Designing a minibinder against a YbjN domain

A phenylalanine, flanked by leucines and bordered by charged side chains, sits on the strands of our target, a YbjN domain-containing protein from Eubacteriales.

Target sequence: MERSKQIMDALEALLREQGFDVQPDGRLDEHPGVNMLIPLQEDGTELVFAELHFITGPQGFDVIQLYTTLVGELQPQAAAETAKAIAVWNQDLLLGAFALRDDRQLYHRYCLTVPRSLAPGQAAALALDAFSFILGQIAEYHGDALLLASGTTFEALCAMD

Starting binder, 63 residues: SEREFSEPAREFLVELARFYLSRYAERNGISPEEAERILAEIAADPDAHYDDIIELKRRLSRQ

Modelled complex:
């Protein structure tokens, strides 16, 4: 069994054990991965969409991309204020960064390098830890991201502190 | 589909689908009218179209 599949199968199992609602990726042979709709509130609201994909890297490293969509599509008028906000938020992040795709989709992206010398279970555990930390970071900003998407300015958000 | 998403999850899936479909339609010459028809079908039953939404994302990644 390919190392990439061994790692992502192990990661899927760990994510399910943590209680995530893991959906298999339909293109397992090219970029094995998993995806998840994750509510950030106990009432099932404030969802993010996480896509975790294995990417074969150069020179003895592989990469697991942790791509999390916070706002699926911004209203056009919200793009500039959201861009201002994430430029500031990114200064405080330890892992990854927020970004805008096509000025319309707000996401967080982190690419975790994984030495090929790690056993598949160790690689999966490392990825789970990174993902858990990233979700904690995202949860801190997600409410503000939704306010920006609804038309709140970054200046107004800062004044609410 | 055996998937039964919550209402907030369904709303978010439609939001994702709107973005992916608009990009896919632009790149593949699908008219805005046809794109809206497809989106309406997805929005009527997101649970049944989850795999279609993921496939749209995957096809965009190859372009």
């Amino acid at each position: 069994m390919e190392r990439s599949k061994q790692i992502m199968d192990a990661l899927e199992a760990l994510l399910r054990e943590q209680g995530f609602d893991v959906q298999p990726d339909g293109r397992l042979d090219e970029h094995p991965g998993v995806n998840m709709l994750i509510p950030l509130q106990e009432d099932g609201t404030e969802l993010v969409f996480a896509e975790l994909h294995f990417i074969t890297g150069p020179q003895g490293f592989d990469v697991i991309q942790l791509y999390t969509t916070l706002v699926g599509e911004l209203q056009p008028q919200a793009a500039a204020e959201t861009a201002k906000a994430i430029a500031v938020w990114n200064q405080d992040l330890l892992l990854g960064a927020f970004a805008l795709r096509d000025d319309r989709q707000l996401y967080h992206r982190y690419c975790l390098t994984v030495p090929r010398s790690l056993a598949p279970g160790q690689a999966a555990a490392l990825a789970l830890d990174a993902f858990s930390f990233i979700l904690g970071q995202i949860a801190e900003y997600h409410g503000d991201a939704l306010l920006l998407a609804s038309g709140t300015t970054f200046e107004a958000l800062c004044a609410m502190d | 589909s055996e998937r039964e998403f919550s209402e907030p999850a369904r709303e978010f899936l439609v939001e994702l689908a709107r973005f992916y479909l608009s990009r896919y339609a632009e790149r593949n010459g699908i008219s805005p009218e046809e794109a809206e028809r497809i989106l309406a079908e997805i929005a009527a039953d997101p649970d049944a179209h989850y795999d279609d939404i993921i496939e749209l994302k995957r096809r965009l990644s190859r372009q």

All structures and outcomes here are computed predictions, untested by experiment.

That phenylalanine, target Phe49, meets the binder's first and third helices. Each variant is compared with the parent, the best design so far. Target residues are marked as such, and the rest are the binder's.

1. Q: Would E15N+Y50F+R58E mature affinity? A: No, predicted affinity erodes. Asn15 in helix 1 loses the hydrogen bond to target Gly72, while Phe50 in helix 3 preserves the packing. Glu58 trades a like-charged neighbour, target Arg27, for target Asp25 and Asp29, so the repulsion may simply have moved.

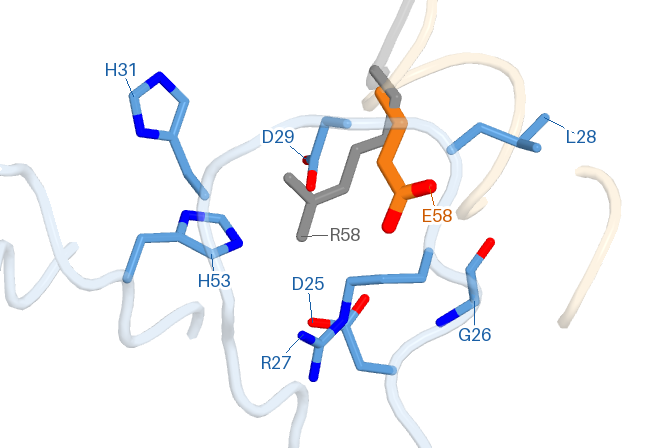
R58E near target Asp25, Arg27 and Asp29, with the old side chain gray, the new one orange and target residues blue. Throughout, dashed lines are the polar contacts of just the one model drawn; the text follows the consensus of the predictions, so the two can differ.

2. Q: After F12L+F19E+R62E, how well does the binder bind? A: Far less well, the prediction says. In helix 1, the smaller Leu12 no longer reaches target Phe49, Thr69 or Leu70. Glu19 pairs with target Arg104 but approaches the like-charged target Asp102, and Glu62 drops the salt bridge to target Glu30. Any of these could contribute.

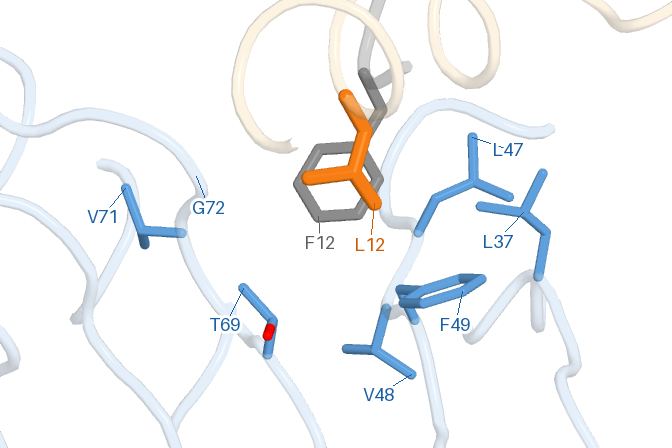
F12L among target Leu37, Leu47, Phe49 and Thr69.

3. Q: Is R3L+A9Y+R58E an upgrade, a downgrade or a lateral move? A: A large predicted downgrade, with no reliable placement on the target. Leucine cannot reproduce the hydrogen bond from loop residue Arg3 to target Gln23, and tyrosine may crowd the spot where Ala9 met target Leu47.

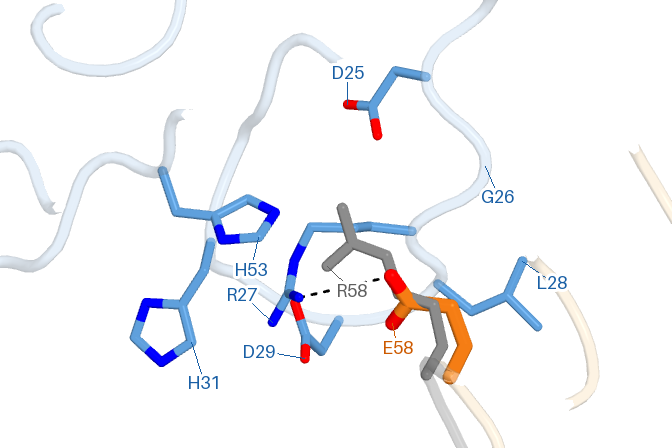
R58E beside target Asp25, Arg27 and Asp29.

4. Q: How would you characterise binding after E15Q+I54M? A: Essentially unchanged, as modelled. Gln15 still hydrogen-bonds to the backbone of target Gly72, and Met54 in helix 3 rests on target Phe49 as isoleucine did. Similar chemistry plausibly gives a similar result, and the parent stays.

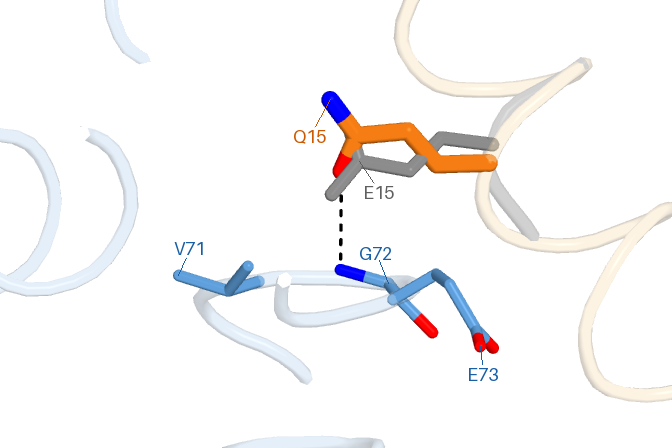
E15Q beside target Val71, Gly72 and Glu73.

5. Q: Could F12M boost binding? A: Yes, predicted binding improves, and this becomes the parent. Met12 keeps phenylalanine's contacts with target Leu37, Leu47, Val48, Phe49 and Thr69, though not Leu70. Pro8 now reaches target Leu47, and Ala9 target Leu37. The flexible methionine may let helix 1 settle more comfortably onto this hydrophobic patch.

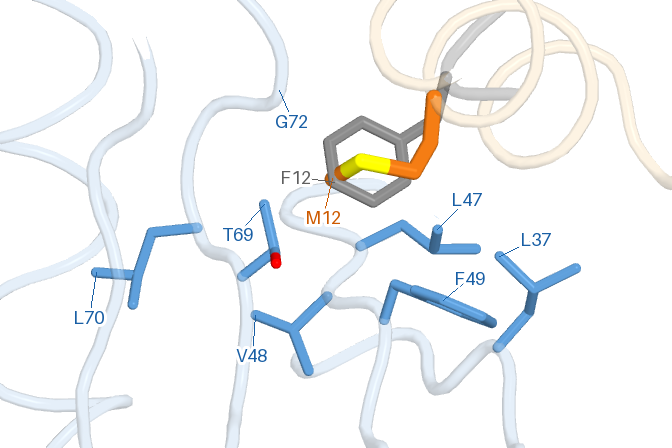
F12M among target Leu37, Leu47, Val48 and Phe49.

6. Q: Would E15S+E55K+R58M count as affinity-maturing? A: No, predicted affinity stays flat. Ser15 touches target Gly72 without the hydrogen bond, and helix 3 loses the parent's salt bridges from Glu55 to target Arg27 and from Arg58 to target Asp25. The contacts do not explain why this costs so little.

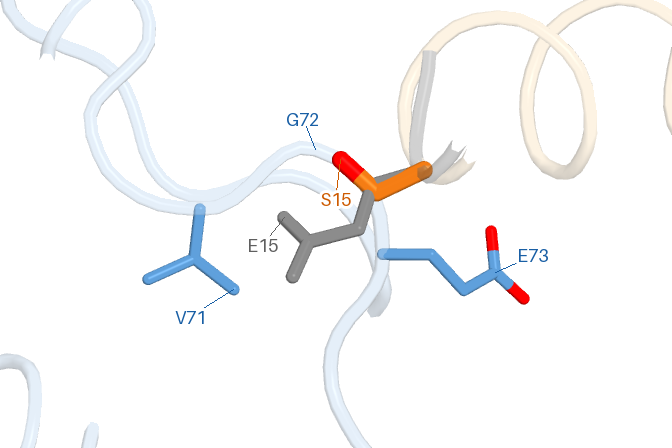
E15S beside target Gly72 and Glu73.

7. Q: How well does the binder hold after R3N+S22W? A: About as well as before, by prediction. Asn3 lets go of target Gln23. In helix 1, Trp22 replaces serine's hydrogen bond to target Arg104 with packing against target Asp102 and Arg104. These changes may cancel, or each may matter little.

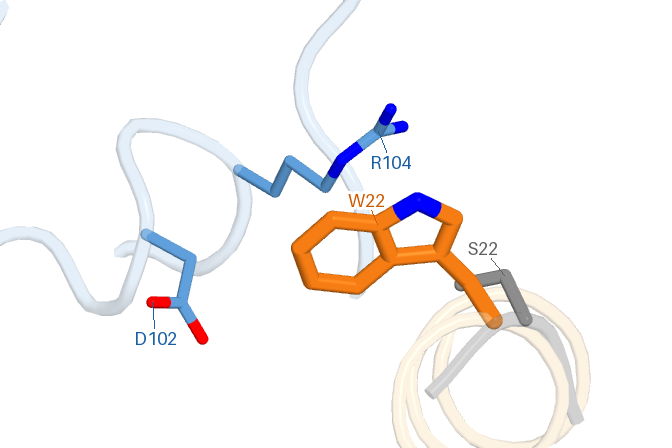
S22W beside target Asp102 and Arg104.

8. Q: Is M12L+F19E+Y24F a step up, down or sideways? A: A long predicted step down, leaving the binding geometry uncertain. Tyr24 had no lasting contact, but Met12 covered the hydrophobic patch and Phe19 lay against target Arg101, Arg104 and Gln105. Leu12 and Glu19 also appeared together in variant 2, which casts suspicion on the pair without separating them.

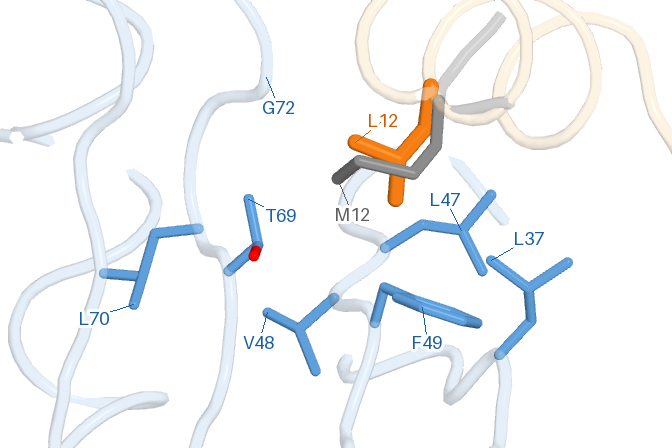
M12L among target Leu37, Leu47 and Phe49.

9. Q: What is the binding outcome of R3M+E55Y? A: Severely impaired binding is predicted. Met3 exchanges the hydrogen bond to target Gln23 for contact with target Pro24, and Tyr55 loses the salt bridge to target Arg27. Variants 7 and 6, respectively, tolerated losing these bonds, so neither loss alone readily explains the drop.

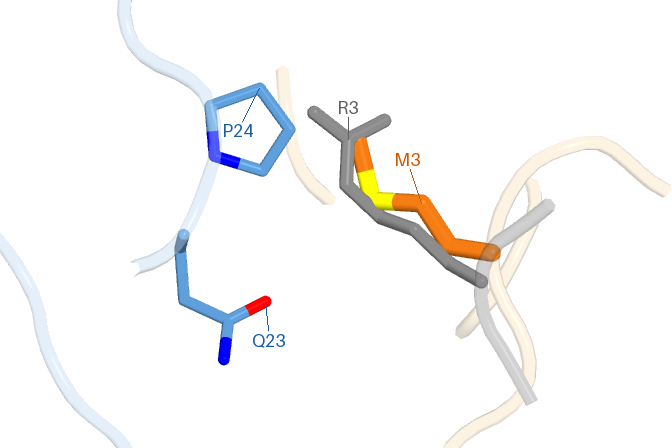
R3M beside target Gln23 and Pro24.

10. Q: Could Y20K+R58M strengthen binding? A: No, predicted binding falls sharply, and no dependable complex emerges. Tyr20 in helix 1 only grazed target Phe49, Glu51 and Gln105. Met58 cannot form the salt bridge to target Asp25 but was tolerated in variant 6, so lysine's charge beside the hydrophobic patch is the likelier problem.

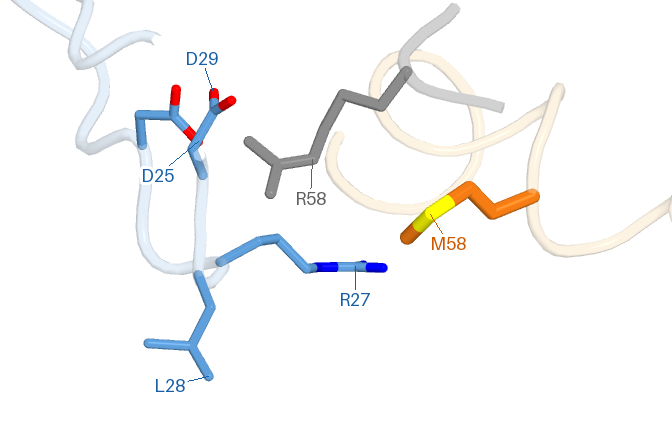
R58M laid onto the parent's pose, near target Asp25 and Arg27.

11. Q: Would P8S+Y50M mature affinity? A: No, computed affinity declines. Ser8 in helix 1 still touches target Leu47. Met50 contacts target Gln23 and Phe49 but lacks tyrosine's hydrogen bond to target Asn35. The opening loop also rearranges its contacts, with Phe5 leaving target Gln23 and Leu37, perhaps because proline had restrained the backbone.

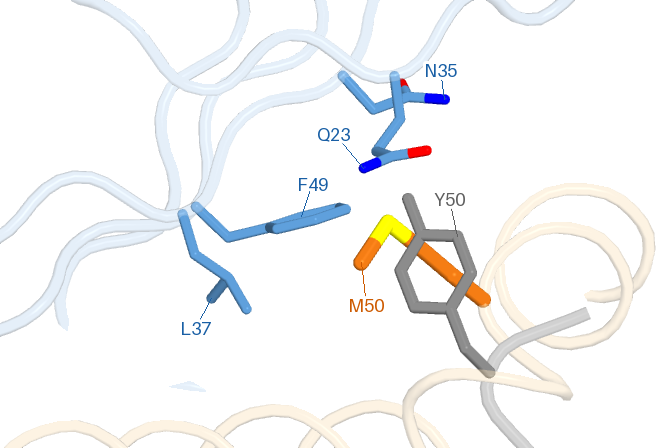
Y50M among target Gln23, Asn35 and Phe49.

12. Q: After L13P+E55D, how well does the binder bind? A: It is expected to bind much less well, and its position becomes unclear. Proline probably distorts helix 1 where Leu13 met target Leu37, while the shorter Asp55 may struggle to reach target Arg27.

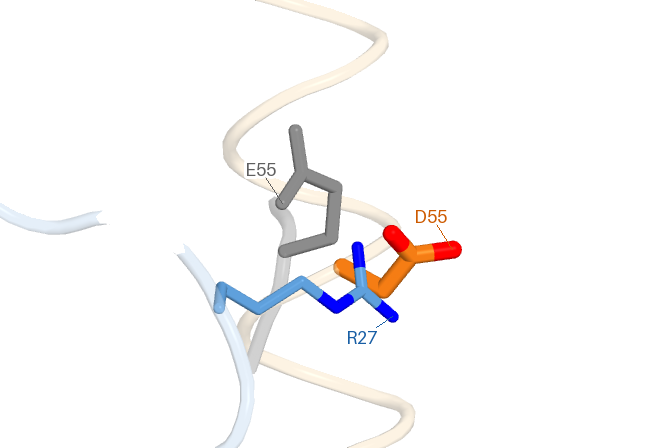
E55D laid onto the parent's pose, near target Arg27.

13. Q: Where does E15W+Y50H stand relative to the parent? A: It is a steep predicted downgrade, without a trustworthy bound arrangement. Tryptophan may be too bulky where Glu15 bonded to the backbone of target Gly72, and histidine may fall short of target Asn35, which Tyr50 reached.

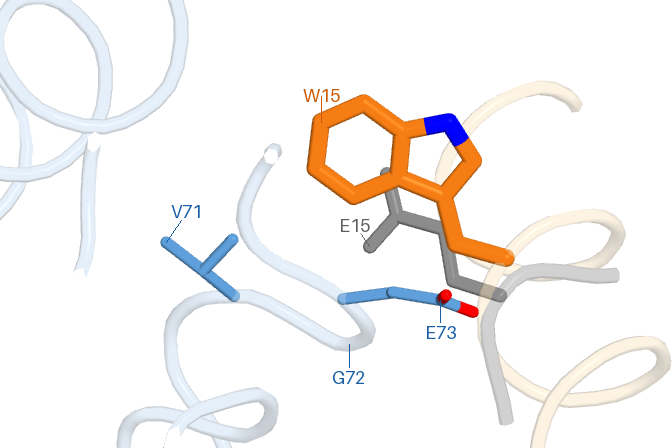
E15W beside target Val71, Gly72 and Glu73.

14. Q: How would you characterise binding after I54M+R58Y? A: Improved in the prediction, so both substitutions join Met12 in the parent. Met54 presses on target Phe49, which Ile54 only brushed. Tyr58 gives up contacts with target Asp25 and Arg27 to lie against target Leu28. Nearby, Tyr50 gains a hydrogen bond to target Pro24, and Lys57 gains bonds to target Asp25 and Asn35. Helix 3 seems better seated, though neither substitution can take sole credit.

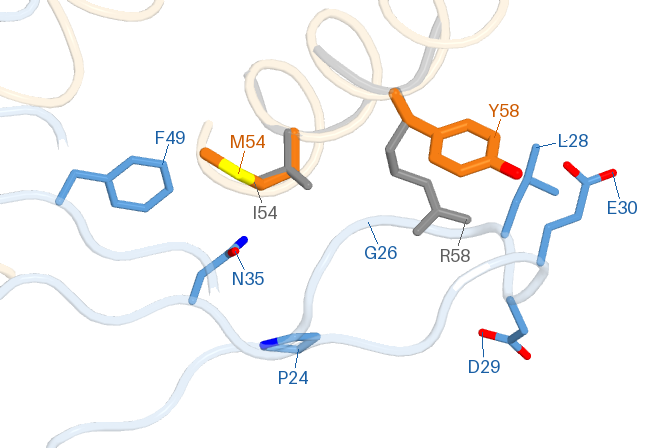
I54M+R58Y near target Leu28, Asn35 and Phe49.

15. Q: Could E15Q+S22T+Y50W boost binding? A: Yes, modelled binding rises, and all three are carried forward. Trp50 loses tyrosine's hydrogen bond to target Asn35 but spreads across target Gln23, Asn35 and Phe49, still bonding to the backbone of target Pro24. Gln15 holds target Gly72 as before, while Thr22 releases target Arg104. The broader ring is a plausible cause, but it is not tested alone.

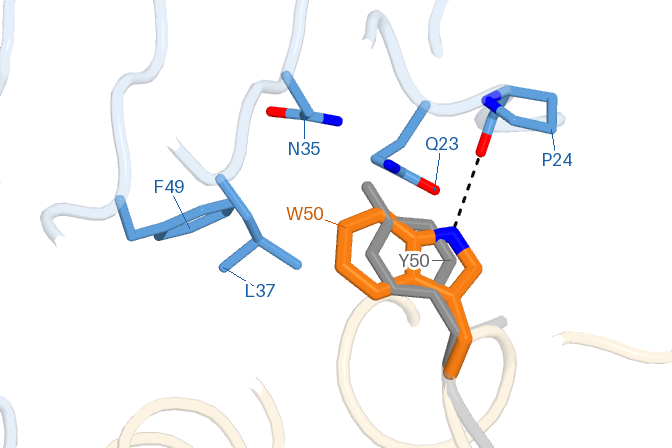
Y50W among target Gln23, Pro24, Asn35 and Phe49.

16. Q: Would R3Y be an affinity-maturing substitution? A: No, predicted affinity stays level, and Arg3 remains. In this parent, arginine simply leans on target Pro24, a job that tyrosine's ring appears to do equally well.

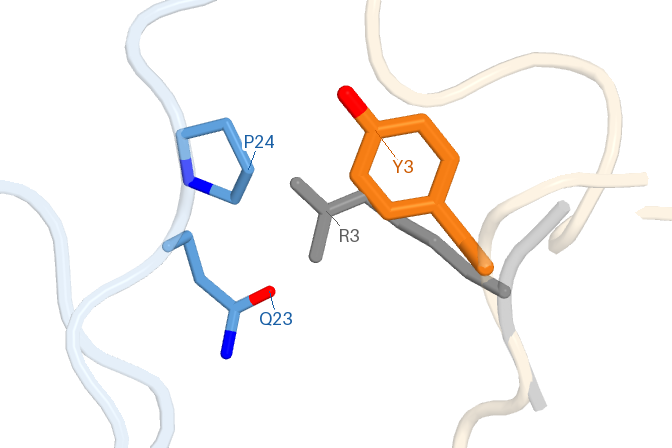
R3Y beside target Gln23 and Pro24.

17. Q: How well does the binder bind after F19K+W50Y+K57M? A: Far more weakly, as predicted, with no convincing fit to the target. Lys19 would bring positive charge near target Arg101 and Arg104, and Met57 cannot keep lysine's salt bridge to target Glu51. Tyr50 served in earlier parents, which makes the other two substitutions stronger suspects.

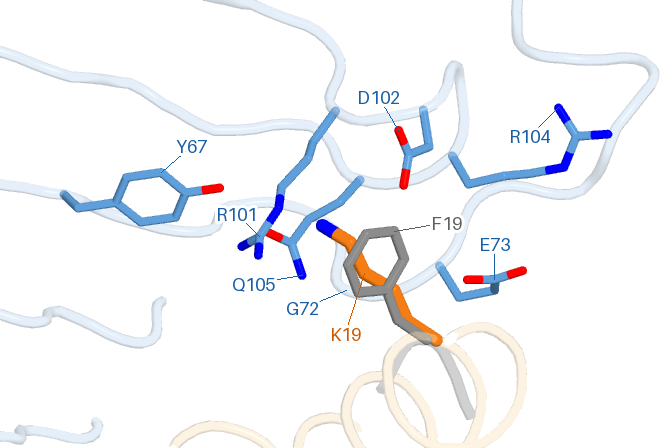
F19K laid onto the parent's pose, near target Arg101, Asp102 and Arg104.

The best design overall is variant 15, which carries F12M+E15Q+S22T+Y50W+I54M+R58Y. Its interface is confidently modelled, and it is predicted to bind far better than the starting design.

Final sequence: SEREFSEPAREMLVQLARFYLTRYAERNGISPEEAERILAEIAADPDAHWDDIMELKYRLSRQ

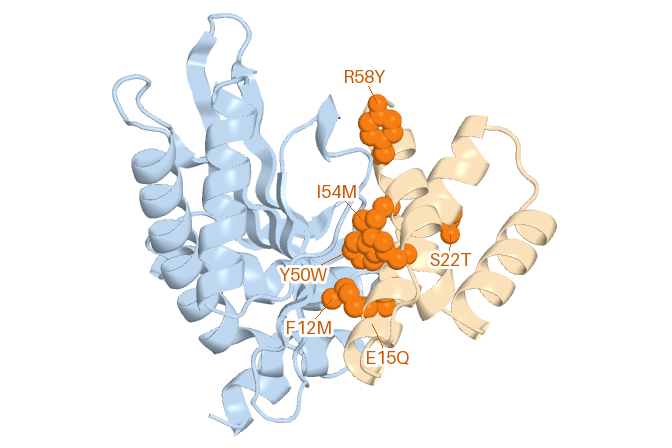
The final complex, with the target pale blue, the binder pale orange and side chains that differ from the start as orange spheres.

What does this target want? The predictions favor hydrophobic coverage of target Leu37, Leu47 and Phe49, supplied by Met12 and Leu16 from helix 1 and by Trp50 and Met54 from helix 3. Methionine at position 12 is the only gain shown in isolation. Around that core, the favored design has an aromatic ring at 19, a modestly sized polar side chain at 15, and lysine at 57 facing target Glu51. Its Tyr58 ends up against target Arg27 and His31, hydrogen-bonded to target Glu30. Positions 3 and 22 allow some variety.

The warnings all come from combined substitutions and are less certain. The predictions favor avoiding charge at 19, lysine at 20, leucine at 12, large rings at 9 or 15, proline in the middle of helix 1, methionine or histidine at 50, and loss of the positive charge at 57.